Biochemist: An aspartate sits among three glutamates in one loop of our target, an OmpA family protein from unclassified Roseateles. The binder is a nanobody, and numbering is sequential along each chain shown.

Target: MKYLTRFLLPLLLLLLAACQQLPPAPSAAPPRWTEAQVQALRSLGFSSEDGEEWSLNLAASLLFDFDSERLKPQQMQQLEQVGRTLAGVGVPGLRIEGHSDNVGDADYNRRLSLRRAGSVAQALAAAGLQADKLPTQGFGSAKPIADNASESGRAQNRRVVLIAPSL

Starting nanobody: QVQLQESGGGLVQPGGSLRLSCAASGSSISSYRVGWYRQAPGKQREPVAISSRRGTTFYAEPVKGRFTISRDNAQNKVYLQMNSLKPEDTAVYYCWLRRSVTDASSWGQGTQVTVSS

The two are predicted to dock like this:
Amino acid sequence: MKYLTRFLLPLLLLLLAACQQLPPAPSAAPPRWTEAQVQALRSLGFSSEDGEEWSLNLAASLLFDFDSERLKPQQMQQLEQVGRTLAGVGVPGLRIEGHSDNVGDADYNRRLSLRRAGSVAQALAAAGLQADKLPTQGFGSAKPIADNASESGRAQNRRVVLIAPSL
Amino acid sequence: QVQLQESGGGLVQPGGSLRLSCAASGSSISSYRVGWYRQAPGKQREPVAISSRRGTTFYAEPVKGRFTISRDNAQNKVYLQMNSLKPEDTAVYYCWLRRSVTDASSWGQGTQVTVSS
């Protein structure tokens, strides 16, 4: 009778159990933007409160004429440069949100804000970001960041926001 | 729609500790970035500590290593543990929430912290 095999088997099972532990659940820190990506985002004027989600606010009056979704030619060129820079550092895409003040018809403002986000997405896609990585939304006046009672506040609410979402 | 109420401020000697608490109501904080800002007399409001929705923390350089932010999503509360307090930490401290970078911030009323001998 081989007592050595009886004692080695329990010890081997303990060692195998320790060696066969499942890898820890994916509890590692979430993926982060690389230093090159952060530098590109900052150089283009993006900001972040938590380093995970980055945004760039673009005033509608800078981008478009009144009641229009057509980008001014200089702003189209600048957006193409944004797209080239971000694609060059491997930023996979952006979420594009259109926003308005509360003046006028709410449904019209929602539709115009969506068309404006679409125009911005099209300019970014022309420069190397993939169109299916540039989702657009139009919120109209549903998400104010400033007081619609003042013209200064309304001007701040009339915007397109480029968002690099948390990875 | 989200309402914020701070507590735990007060007068403390240099080197002391305080724990600020913020109770949120009207919505779950689990879908929010949360944090603490402060405003000293004659200065602009500045970020102090921020917790992302996933729990990643950011601290302003002057408080790093001394302050710790935490959140309790189940009780809908945000905390700031402040250790090794200095006179330059004297300010009104504001609880802050923001869902997305395209949403407005929500602010508490503020709680005074005074560090003085």

Structural biologist: All structures and binding effects here are computational predictions, with no experimental measurement behind them.

Biochemist: The first step is the nanobody mutation I50A, in CDR2. What happens?

Structural biologist: It is inferior by the score. I50 only grazes target E49 and D50, yet with alanine the nanobody has no reliable pose. Isoleucine may support the surrounding binding surface.

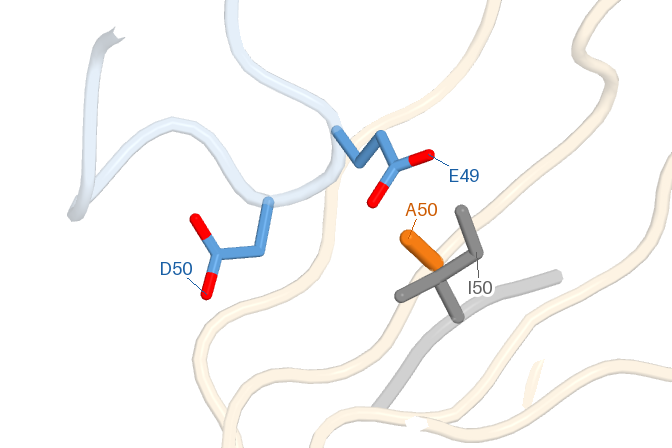
I50A beside target E49 and D50, with the old side chain gray, the new one orange and target residues blue. Dashes in these pictures mark polar contacts in a single prediction; the text counts only contacts that most of the models share.

Biochemist: What about A104E, in CDR3?

Structural biologist: The score is about level, so the start remains the running best. Alanine brushes target P144, while glutamate finds no lasting partner. Binder S100 gains a hydrogen bond to target E53, perhaps offsetting losses such as binder R54's salt bridge to target E52.

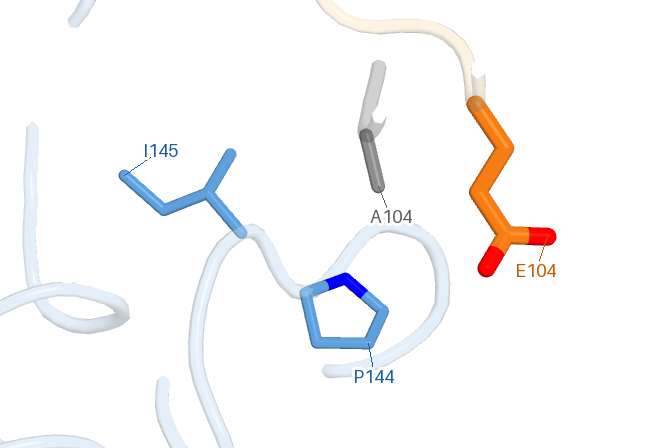
A104E beside target P144 and I145.

Biochemist: And D103S, next door?

Structural biologist: By the score, it is inferior. Aspartate pairs with target K143, whereas neutral serine only skims target I145, suggesting that the charge matters. Binder V101 also loses its backbone hydrogen bond to target E53.

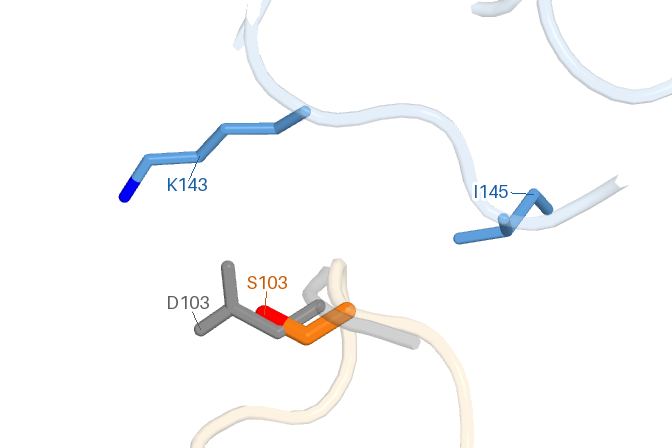
D103S with target K143 and I145.

Biochemist: How does R33I fare, in CDR1?

Structural biologist: It scores as inferior to the start. Arginine forms salt bridges with target D50 and E53, while isoleucine merely rests against D50. Binder R53 picks up a bridge to target E53, apparently without making up the loss.

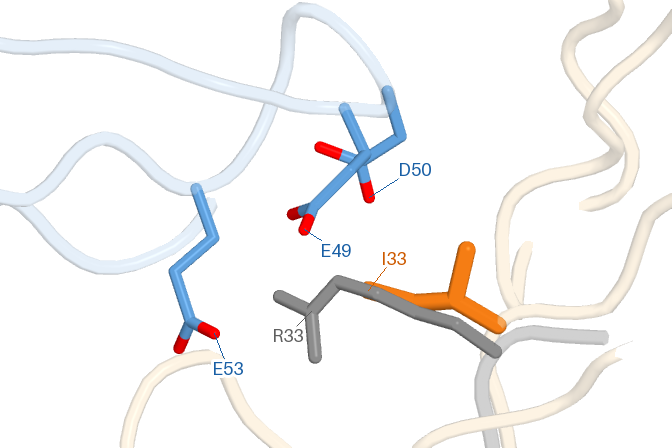
R33I near target E49, D50 and E53.

Biochemist: What does V101Y do in CDR3?

Structural biologist: That mutation is far inferior by the score. Valine nestles against target E53, S55 and I163, and its backbone hydrogen-bonds to E53. Tyrosine yields no dependable placement, possibly because its ring is too large for the space.

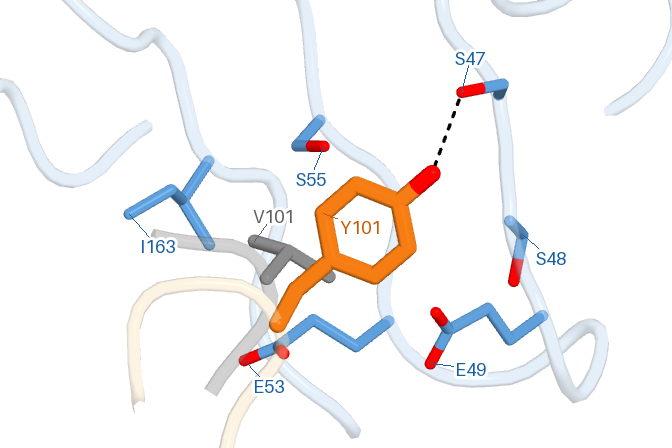
V101Y among target residues including E53, S55 and I163.

Biochemist: And I50L, in CDR2?

Structural biologist: The score marks it far inferior. Isoleucine's light touch on target E49 and D50 gives way to an uncertain pose. Those contacts don't explain so large a drop, but with alanine also losing, isoleucine's beta-branched shape may matter.

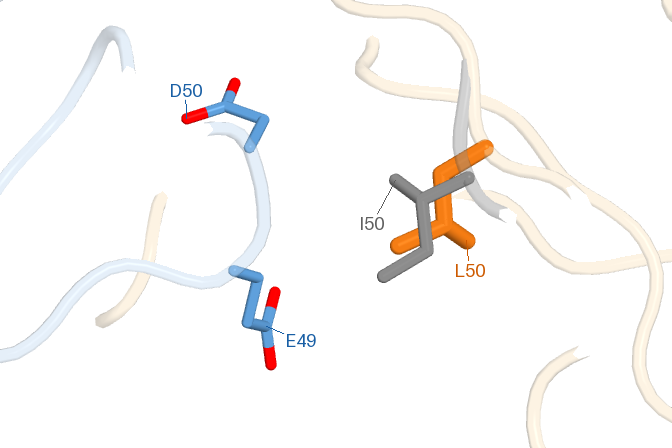
I50L beside target E49 and D50.

Biochemist: What comes of R33K, in CDR1?

Structural biologist: It is far superior by the score and becomes the running best. Arginine bridges target D50 and E53; lysine bridges E49 and E53 and lies against all three. Binder S100 gains a hydrogen bond to target E53, and binder R54 settles against target E52, though CDR3 gives up some packing. The shorter side chain probably places its charge better within the acidic loop.

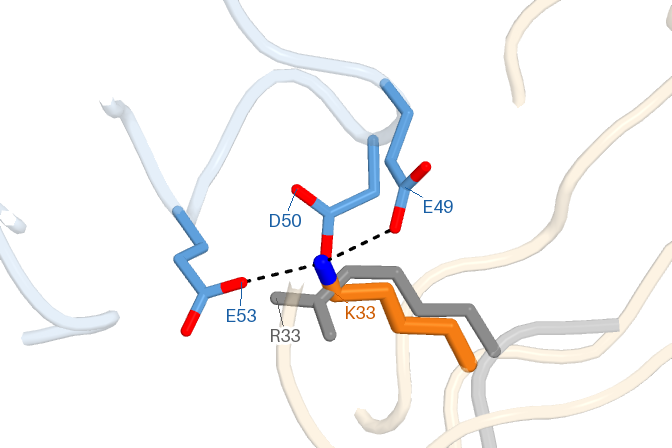
R33K with target E49, D50 and E53.

Biochemist: With K33 carried forward, what about S100A in CDR3?

Structural biologist: Against the running best, it scores as far inferior. Serine hydrogen-bonds to target E53 and R95, while alanine, lacking the hydroxyl, hardly reaches E53. Binder K33 and R54 lose packing too, so those bonds may steady the wider interface.

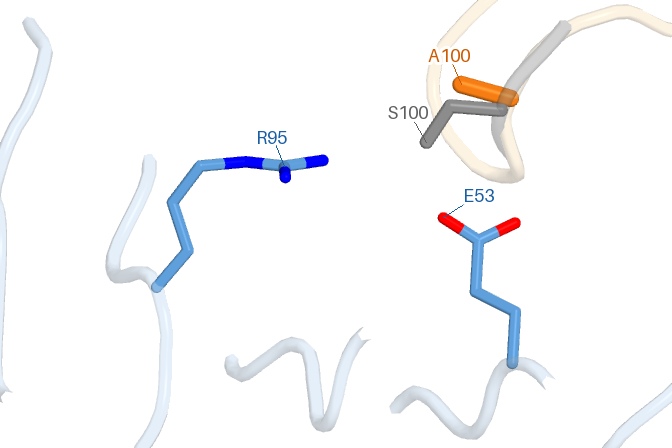
S100A near target E53 and R95.

Biochemist: How does D103S behave on this background?

Structural biologist: Here it is far inferior by the score. The salt bridge to target K143 disappears, serine holds no stable contact, and binder S100 loses its bond to target E53. Both backgrounds point to a need for negative charge here.

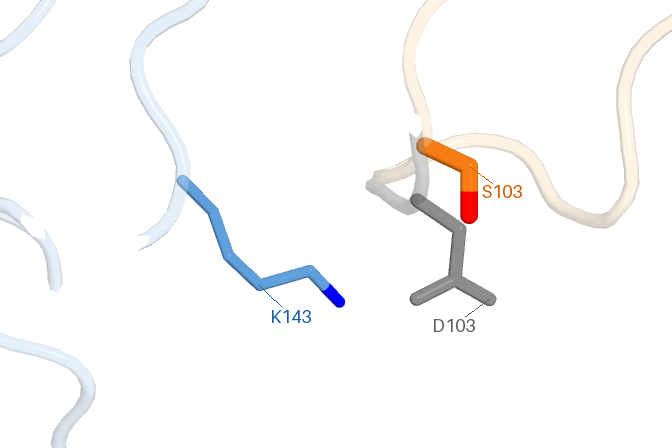
D103S beside target K143.

Biochemist: And S52D, in CDR2?

Structural biologist: By the score, far inferior. Serine fits against target D50 and E52, hydrogen-bonding to the latter. With aspartate no trustworthy pose emerges, plausibly because those two carboxylates repel a third.

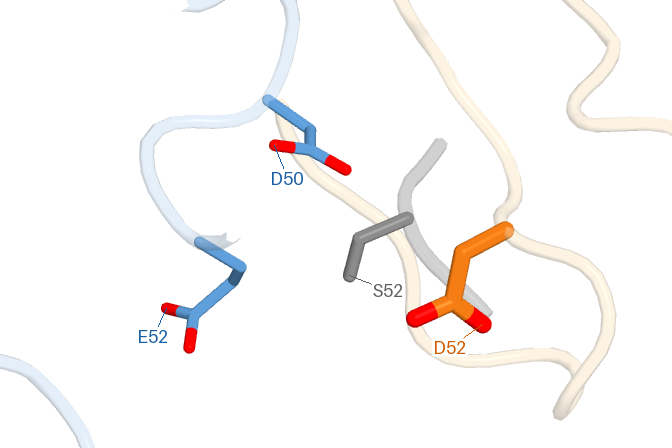
S52D with target D50 and E52.

Biochemist: What happens with R98S, in CDR3?

Structural biologist: This step scores as far inferior. Arginine's salt bridge to target E49 is lost, and serine makes no consistent contact. Binder K33 also stops packing against target E49 and E53, suggesting that the two basic residues hold this loop together.

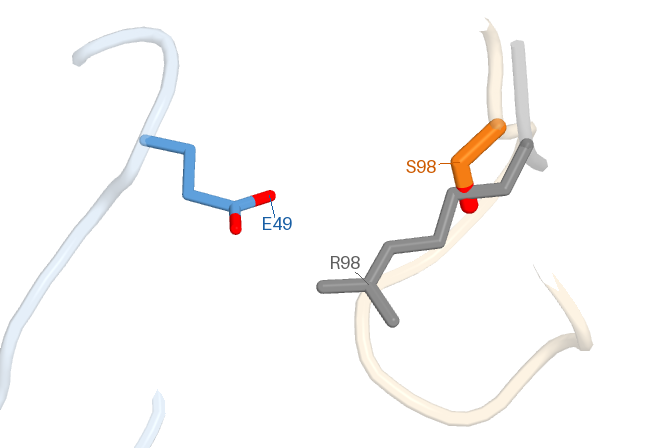
R98S beside target E49.

Biochemist: How about F58V, in CDR2?

Structural biologist: It is superior by the score, so R33K/F58V is now the running best. Phenylalanine lies against target D50 and G51, and valine keeps only D50. A smaller side chain may sit more comfortably there, but the contacts alone don't explain the gain.

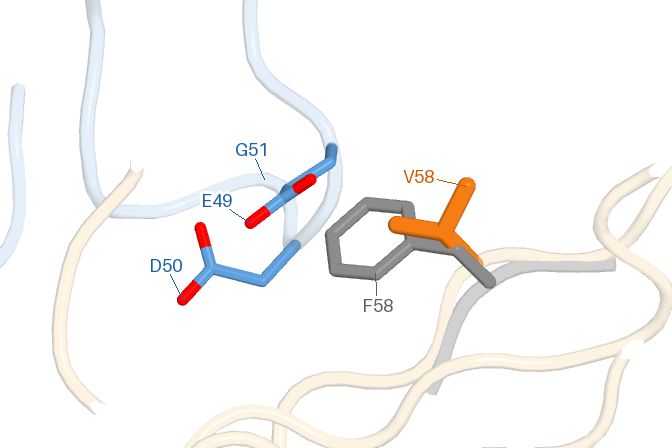
F58V near target E49, D50 and G51.

Biochemist: From there, what does K33L do in CDR1?

Structural biologist: The result is far inferior by the score. Leucine touches target D50 but cannot form lysine's salt bridges to E49 and E53. As with isoleucine, hydrophobic bulk seems a poor substitute for positive charge.

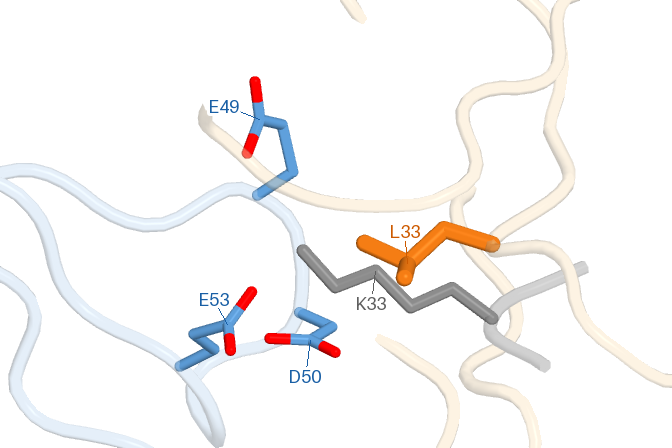
K33L with target E49, D50 and E53.

Biochemist: And W96N, in CDR3?

Structural biologist: The score rates it inferior. Tryptophan leans on target E49, while the smaller asparagine has no persistent contact. Binder K33 gains a bridge to target D50 but loses packing on E53. The broad ring probably helps seat the acidic loop.

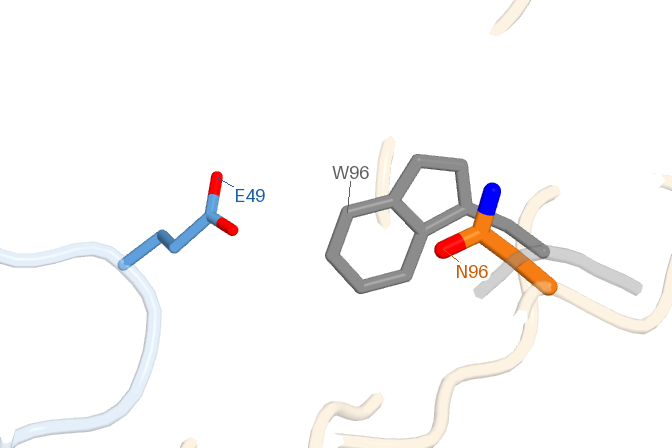
W96N beside target E49.

Biochemist: What about R54P, in CDR2?

Structural biologist: It is far inferior by the score. Although close to positively charged target R32, arginine bridges target E52 and hydrogen-bonds to the backbone of target P30, P31 and L167. Proline keeps none of this and may also distort CDR2. A new bridge from binder R53 to target E52 apparently cannot compensate.

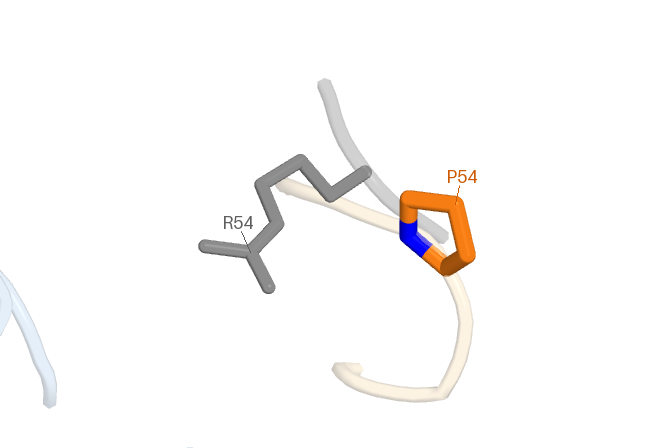
R54P, with the old binder laid onto the new pose and no target residue close enough to draw.

Biochemist: And T102W, in CDR3?

Structural biologist: Far inferior, by the score. Threonine hydrogen-bonds to target E97 and sits against E97 and V161, both on strands. Tryptophan leaves the pose unresolved, probably because its bulk cannot fit that surface.

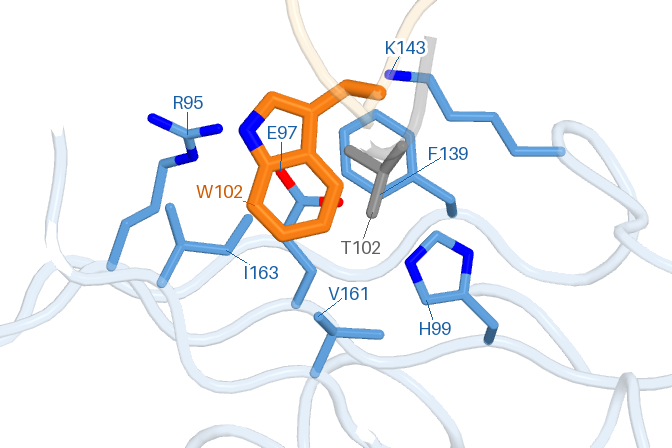
T102W laid onto the earlier design's pose, among target residues including E97, V161 and I163.

Biochemist: Which design is best overall?

Structural biologist: R33K/F58V, which is far superior to the start by the score and has a confidently predicted interface.

Its sequence: QVQLQESGGGLVQPGGSLRLSCAASGSSISSYKVGWYRQAPGKQREPVAISSRRGTTVYAEPVKGRFTISRDNAQNKVYLQMNSLKPEDTAVYYCWLRRSVTDASSWGQGTQVTVSS

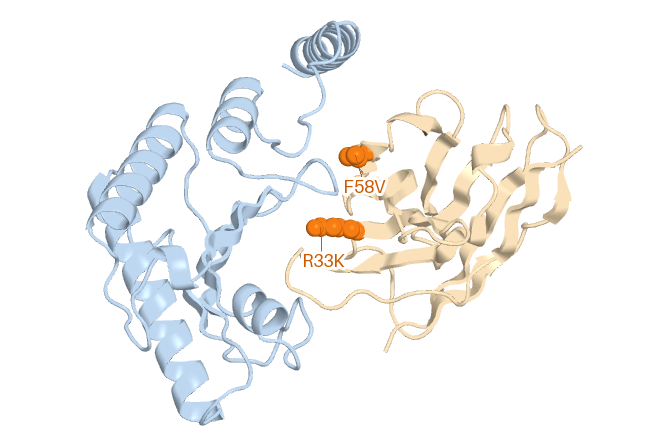
The whole final complex, with the target pale blue, the binder pale orange and the R33K/F58V side chains as orange spheres.

Biochemist: So what does this target want from a binder?

Structural biologist: The predictions favor positive charge around the target's acidic loop: binder K33 facing target E49 and E53, binder R98 facing target E49, and binder R54 reaching target E52 and nearby backbone. At binder position 33, lysine is preferred over arginine. The polarity reverses at target K143, which calls for the binder's acidic D103.

Small hydroxyl side chains supply hydrogen bonds: binder S52 and T56 to target E52, binder S100 to target E53 and R95, and binder T102 to target E97. For packing, the modelled binder does best with beta-branched I50, V58 and V101, plus the ring of W96.

On the binder, the predictions argue against large aromatics at 101 and 102, an acid at 52, proline at 54, alanine or leucine at 50, and removing the hydroxyl at 100 or the charges at 33, 98 and 103.